# Nanobody design against an Alcanivorax aldolase

The target was 2,4-dihydroxyhept-2-ene-1,7-dioic acid aldolase from Alcanivorax, possibly a single domain of it. The site lay mostly on β-strands, with a few loop residues, and mixed histidines with hydrophobic and charged side chains.

Target sequence: MEHAHGFAATGQASLYLKKLCRHFSHKLETQFDDHNGVIRFPFGTCELSADEQALHLHCQAGSNDLERLREIIDSHLARFTTREPVTLRWH

Starting binder, a 122-residue nanobody (VHH): QVQLQESGGGLVQAGGSLRLSCAAAGRTSGIYTMGWFRQAPGKEREFVGTMVWEGGVTYYADSVKGRFIISRDNAKNTVYLQMNSLKPEDTAVYYCAALWRDAALLRFDRYWGQGTQVTVSS

A model of the two together, with the target as the first chain:
């Protein structure tokens, strides 16, 4: 099981957390509020934290699935940020 | 849960340097990030920078990049903020902040220190 940390500096951290979680809640077990979220994929999990100016993600998956998980998150976040692109930095 | 204690604030001339410290106590194995926010009078609290505890990766606000450096002492569960090339606009109360990860509940909790004043005179 590997981990990845995603980070974005944004004043809209809570909004993006909720948009991501709401999107996935239609098909996946998801829990969230204004500041915390968790999305349970079949192959891993993504935990989210939002404060006034920072969005943090903690993703866990097997080695072969972690890149897939990051790509899923990045592509969906891109849908919500058309006016001011927000790109996660991963490590 | 954790408790955070800041130290190192004070008065410094523009162009000078100052180092803040924040020591964590309590259930420190749950610390996910440790970092810094600041609040100037009449303004909202703003992000300064943070360190992801596992691996030590740092992130900074654009206004401080290149001037402020976050480092740590793992043995003391302490994070530092080295502030260089200080400007009057850096004047603020600086707060240590931690994200604590509850692995059982899969949620983050946020903890704050009491704050330490930094005043940069021209």
């Amino acid at each position: 099981m590997e981990h990845a940390h995603g980070f974005a500096a944004t004043g809209q951290a809570s909004l993006y957390l909720k948009k991501l979680c709401r999107h996935f809640s239609h098909k996946l077990e998801t829990q969230f509020d204004d500041h915390n979220g968790v999305i349970r994929f079949p192959f891993g999990t993504c935990e989210l934290s939002a404060d006034e100016q920072a969005l943090h993600l903690h993703c866990q998956a097997g080695s072969n699935d972690l890149e897939r998980l990051r790509e899923i998150i990045d592509s969906h976040l891109a849908r919500f940020t058309t006016r001011e692109p927000v790109t996660l930095r991963w490590h | 849960q954790v408790q955070l204690q800041e130290s190192g604030g004070g008065l410094v001339q523009a162009g000078g340097s100052l180092r803040l410290s924040c020591a964590a106590a309590g259930r420190t194995s749950g610390i996910y990030t440790m970092g810094w926010f600041r609040q100037a009078p009449g303004k909202e609290r703003e992000f300064v920078g943070t360190m992801v505890w596992e691996g030590g990766v740092t992130y900074y606000a654009d206004s401080v990049k290149g001037r402020f450096i976050i480092s740590r002492d793992n043995a003391k569960n302490t994070v530092y903020l080295q502030m260089n090339s200080l400007k009057p606009e850096d004047t603020a109360v600086y707060y240590c902040a931690a994200l604590w990860r509850d692995a059982a509940l899969l949620r983050f909790d946020r903890y704050w220190g009491q704050g330490t004043q930094v005043t940069v005179s021209s």

Numbering runs sequentially along each chain and follows no antibody scheme. A script made each candidate by swapping binder residues in the parent sequence, the best design up to that point. All structures and outcomes here were computed predictions, not laboratory measurements.

## 1. Y32→S

The Y32→S variant's predicted grip on the target was far looser than before. In the parent sequence, Y32 of CDR1 lay against target H5 and H58 and hydrogen-bonded to both. With serine, no reliable binding arrangement emerged, probably because its hydroxyl lacked both the reach and the supporting ring. The swap was dropped.

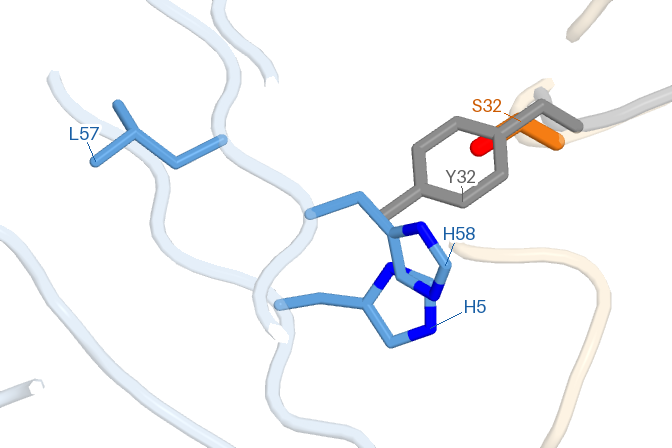
Y32→S near target H5 and H58, with the old side chain gray, the new one orange and target residues blue. Dashes in these pictures mark polar contacts in a single prediction; the description keeps to bonds found in a majority of the models.

## 2. F108→N

The F108→N variant's predicted affinity sank far below that of the parent sequence. In CDR3, F108 had covered target E47, L48 and S49, with a backbone hydrogen bond to target N36. The variant could not be placed with confidence, suggesting that a small polar amide could not replace the ring's packing. It was discarded.

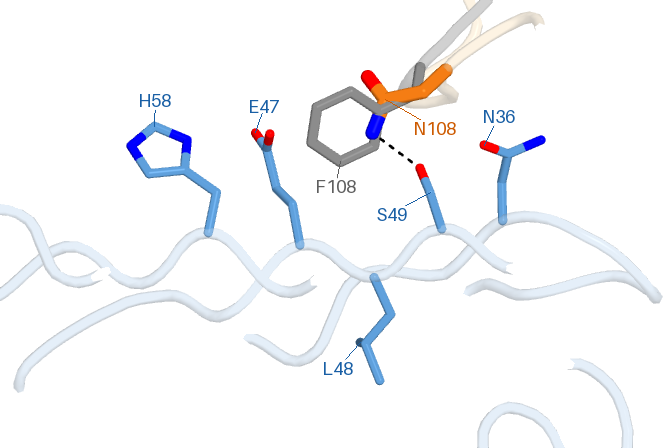
F108→N near target N36, E47, L48 and S49.

## 3. R110→G

Given R110→G, the candidate was expected to fall far short of the parent sequence in binding. R110 of CDR3 had rested against target D51 and formed a salt bridge with it. Glycine removed the charge and may have loosened the backbone, either of which could explain the uncertain complex. Arginine stayed.

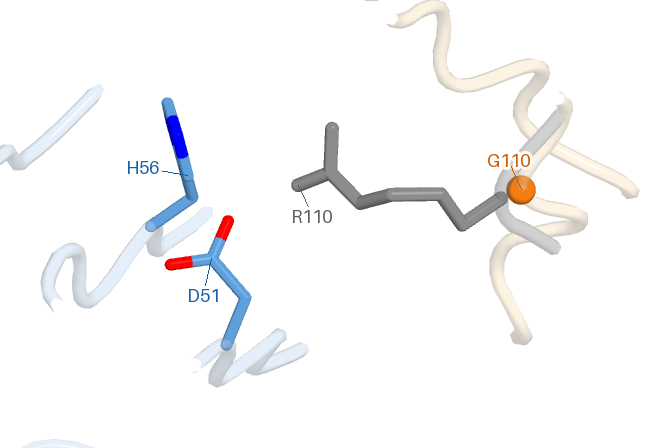
R110→G, overlaid on the parent's pose, near target D51 and H56.

## 4. E54→L/Y59→A/L99→F

Modelled binding after E54→L/Y59→A/L99→F deteriorated sharply. In CDR2, E54 had only grazed target H91, whereas Y59 had hydrogen-bonded to it and leaned on target F7 and R89. L99 of CDR3 had met target S49 and H56. Losing the tyrosine was a plausible cause, but the swaps were not separated and the new contacts were unclear. None was kept.

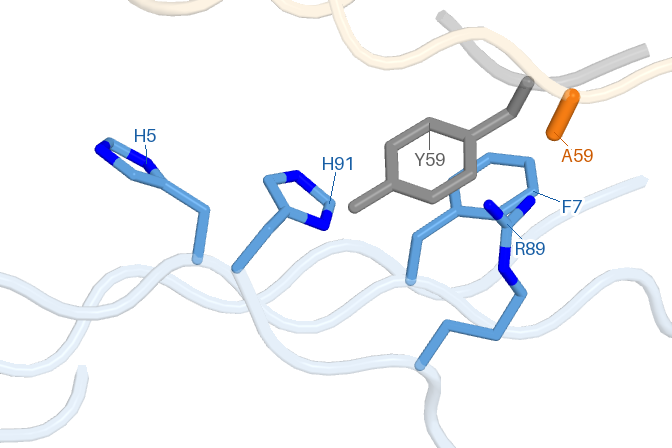
Y59→A near target F7, R89 and H91.

## 5. R107→V

After R107→V, the binder was predicted to hold the target more loosely than the parent sequence did. R107 of CDR3 had only brushed target N36 and E47, and valine made no lasting contact. Such light contacts hardly explained the loss, though a positive charge may have suited this acidic patch. The swap was rejected.

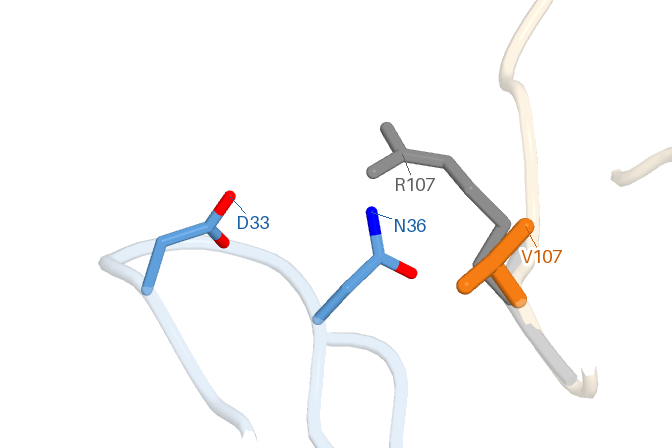
R107→V near target D33 and N36.

## 6. Y59→T/F108→L/R110→H

Following Y59→T/F108→L/R110→H, the target was expected to be bound far worse than by the parent sequence. The swaps removed the CDR2 ring on target F7 and R89, the CDR3 ring over target E47 to S49, and the arginine paired with target D51. Any of these losses might have accounted for the poorly defined complex. The parent sequence stood.

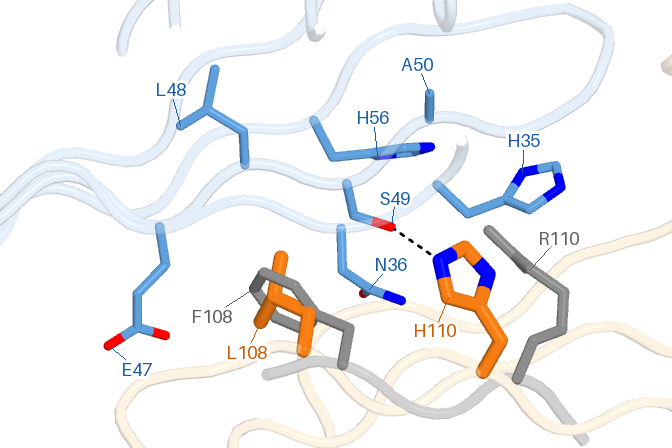
F108→L/R110→H near target N36, E47, S49 and H56.

## 7. V57→N/L99→D/R107→H

The V57→N/L99→D/R107→H variant's computed grip was much looser than before. V57 of CDR2 had sat against target H91, binder L99 against target S49 and H56, and binder R107 at the interface's edge. No dependable arrangement replaced these contacts. Making hydrophobic positions polar, and adding negative charge near target acids, may have contributed. The candidate was dropped.

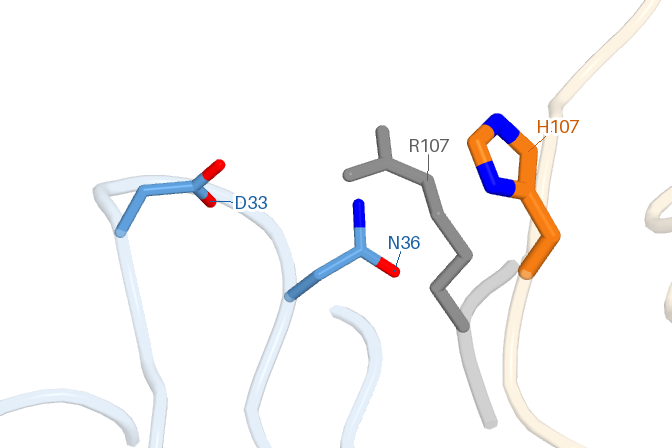
R107→H, overlaid on the parent's pose, near target D33 and N36.

## 8. L106→G

The L106→G variant's predicted affinity fell below that of the parent sequence. L106 of CDR3 had nestled against target V38 and E47, which glycine scarcely reached. A new contact between binder framework F47 and target Q53 apparently did not make up for the lost packing. Leucine stayed.

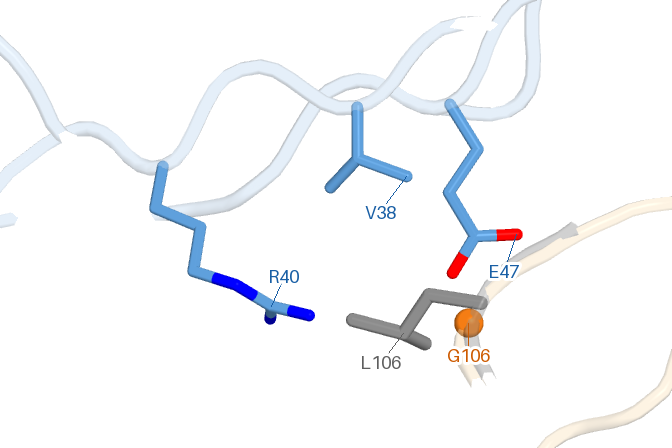
L106→G near target V38, R40 and E47.

## 9. F108→Y

Given F108→Y, the candidate was expected to surpass the parent sequence in binding. Tyrosine kept the backbone bond to target N36 and the packing against target E47 and S49, and added hydrogen bonds to target E47 and H58. Its hydroxyl probably suited the polar groups around the ring.

Elsewhere, binder R107 gained a salt bridge with target D33, while binder Y32 lost its hydrogen bond to target H58 and binder L99 its contact with target S49. This candidate became the parent sequence.

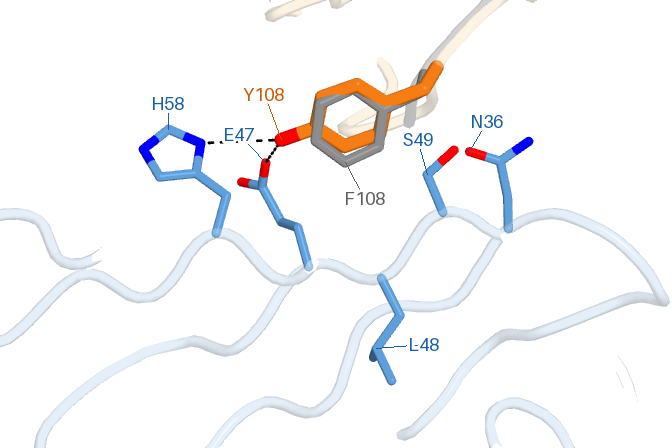
F108→Y near target N36, E47, S49 and H58.

## 10. W100→V/D109→E/R110→K

Predicted binding after W100→V/D109→E/R110→K, all in CDR3, improved. Binder positions 100 and 109 had no persistent target contact before or after. In the current parent, R110 merely rested against target D51, whereas K110 formed a salt bridge with it. That pairing may have helped, but so might a change in loop shape from the other swaps. All three were carried forward with Y108.

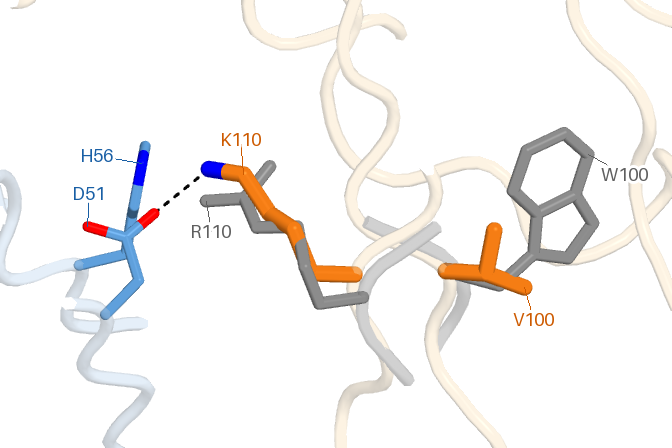
W100→V/R110→K with target D51 and H56.

## 11. Y108→L

After Y108→L, the binder was modelled as holding on far more loosely than the parent sequence. Leucine offered neither a flat ring nor a hydroxyl for target E47 and H58, and the binder's placement became uncertain. Hydrophobicity alone seemed insufficient here, and tyrosine stayed.

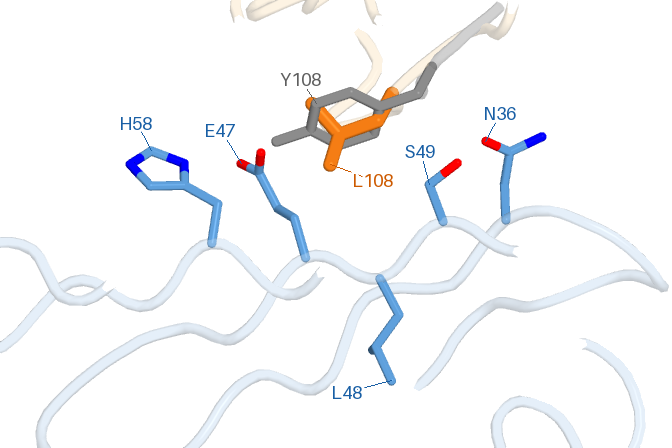
Y108→L near target N36, E47, S49 and H58.

## 12. Y108→P

Following Y108→P, the target was predicted to be bound much worse than by the parent sequence. No convincing complex emerged. Besides removing tyrosine's side-chain contacts, proline, which is rigid and lacks an amide hydrogen, may have disturbed the backbone bond to target N36. The swap was discarded.

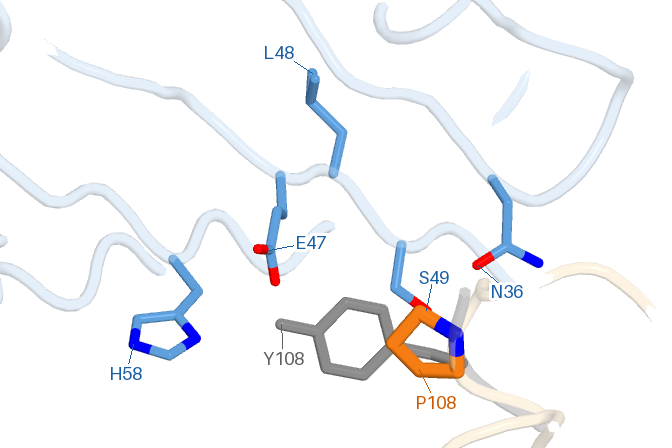
Y108→P, overlaid on the parent's pose, near target N36, E47 and H58.

## 13. R101→N/L106→D/Y108→H

The R101→N/L106→D/Y108→H variant's predicted grip was far looser than before. All three CDR3 residues had engaged target E47: R101 by a salt bridge, L106 by packing, and Y108 by packing and a hydrogen bond. The new contacts could not be trusted, but removing a positive charge and adding a negative one beside that glutamate was probably unfavorable. None of the swaps was kept.

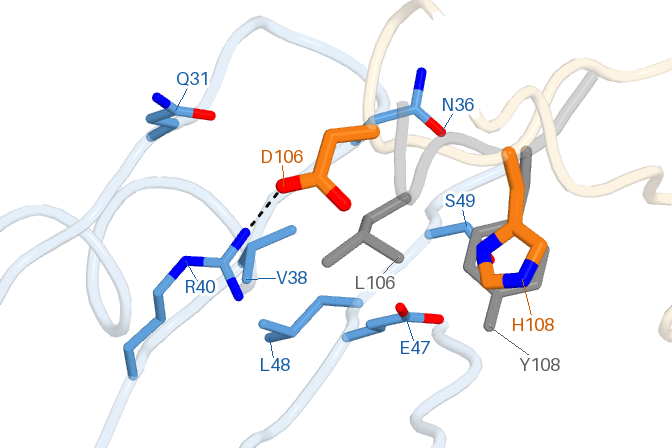
L106→D/Y108→H near target N36, V38, E47 and S49.

## 14. T33→E/L106→K/R107→Y

The T33→E/L106→K/R107→Y variant's computed affinity dropped far below that of the parent sequence. T33 of CDR1 had only skimmed target H56. Binder L106 had covered target V38 and E47, and binder R107 had paired with target D33 while touching target N36. Lost hydrophobic packing or charge pairing could explain the ill-defined complex, though no swap was isolated. The candidate was rejected.

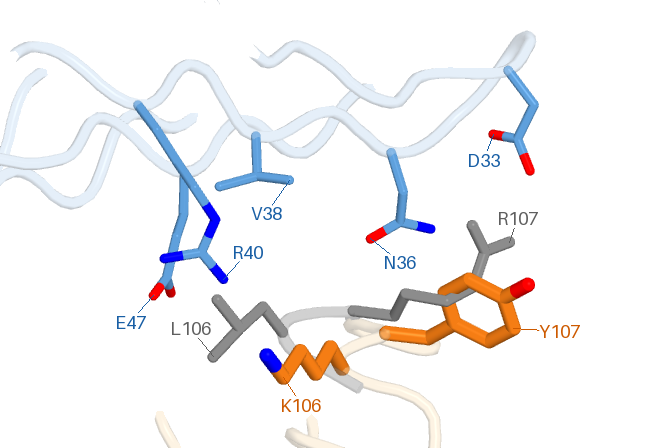
L106→K/R107→Y, overlaid on the parent's pose, near target D33, N36, V38 and E47.

## 15. L99→R/R101→Q/Y108→H

Given L99→R/R101→Q/Y108→H, the candidate was expected to fall far short of the parent sequence in binding. A long charged side chain replaced the leucine at target S49 and H56, glutamine could not keep the salt bridge to target E47, and histidine lacked tyrosine's reach. Each may have contributed, and the binder found no clear position. The parent sequence was unchanged.

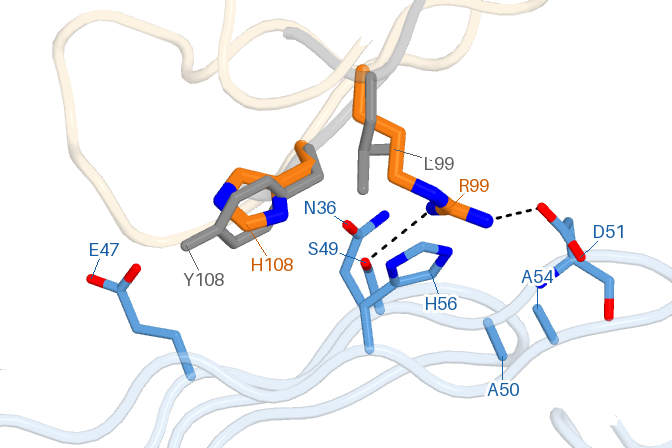
L99→R/Y108→H near target N36, E47, S49 and H56.

## 16. V52→Y

Modelled binding after V52→Y improved. In the parent sequence, V52 of CDR2 had reached only target H5. Tyrosine lay against target H5, F7 and H91, and hydrogen-bonded to target H56 and the backbone of target G6. Binder F47 also gained a contact with target A9. The larger side chain seemed to fill space among the target's rings while bringing its hydroxyl to polar partners. The swap was carried forward.

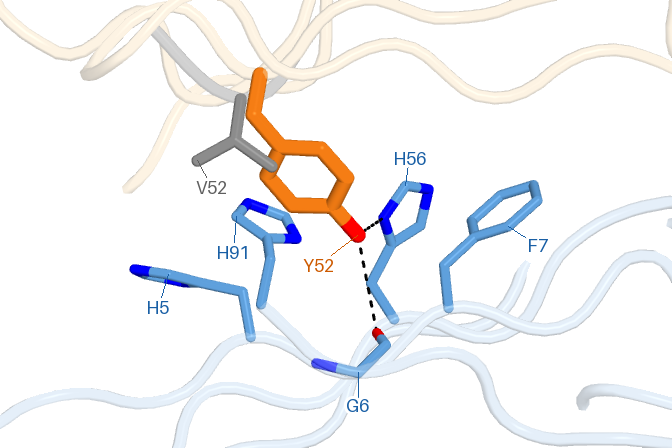
V52→Y near target H5, G6, F7, H56 and H91.

## 17. Y32→M

After Y32→M, the binder was predicted to hold the target more loosely than the parent sequence did. Methionine still touched target H5 but lost the hydrogen bond to it, and met target H56 instead of H58. Binder Y52 lost its bond to the target G6 backbone, while binder Y59 gained one to the target R89 backbone. Flexible bulk apparently could not replace a ring and hydroxyl, and tyrosine stayed.

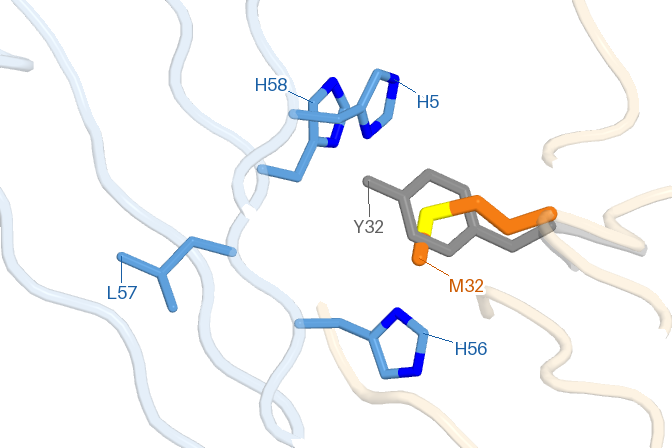
Y32→M near target H5, H56 and H58.

## The resulting design

The best design overall was candidate 16, carrying V52→Y/W100→V/F108→Y/D109→E/R110→K. It was predicted to bind far better than the starting nanobody, and its interface was modelled with confidence.

Final sequence: QVQLQESGGGLVQAGGSLRLSCAAAGRTSGIYTMGWFRQAPGKEREFVGTMYWEGGVTYYADSVKGRFIISRDNAKNTVYLQMNSLKPEDTAVYYCAALVRDAALLRYEKYWGQGTQVTVSS

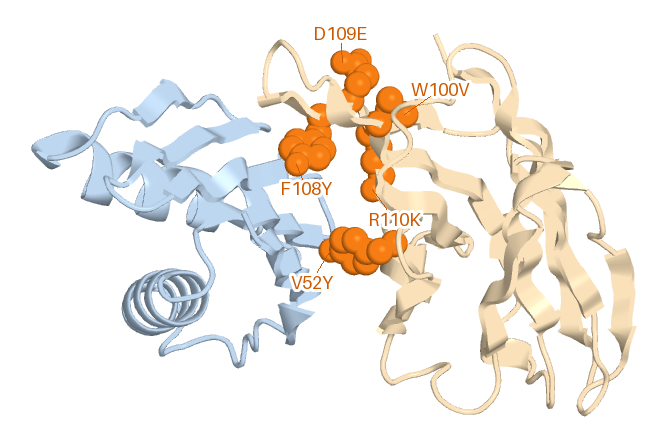
The whole final complex, with the target pale blue, the binder pale orange and side chains that differ from the start as orange spheres.

## What this target wants from a binder

The predictions favored tyrosines that could both pack and hydrogen-bond on this histidine-rich surface. Single swaps supported binder Y32 at target H5 and H58, binder Y52 among target H5, F7, H56 and H91, and binder Y108 at target E47 and H58. Binder Y59 fitted the pattern but was changed only in combinations.

They also favored a hydrophobic side chain at binder 106, against target V38, and positive charges facing the target's acids: binder R107 at target D33, lysine or arginine at binder 110 for target D51, and probably binder R101 at target E47. The case for binder R101, V57 and L99 rested only on contacts and combined swaps.

By these predictions, the changes to avoid were shrinking the packing residues, replacing interface rings with small or aliphatic side chains, putting proline at binder 108, and removing positive charge opposite the target's acids.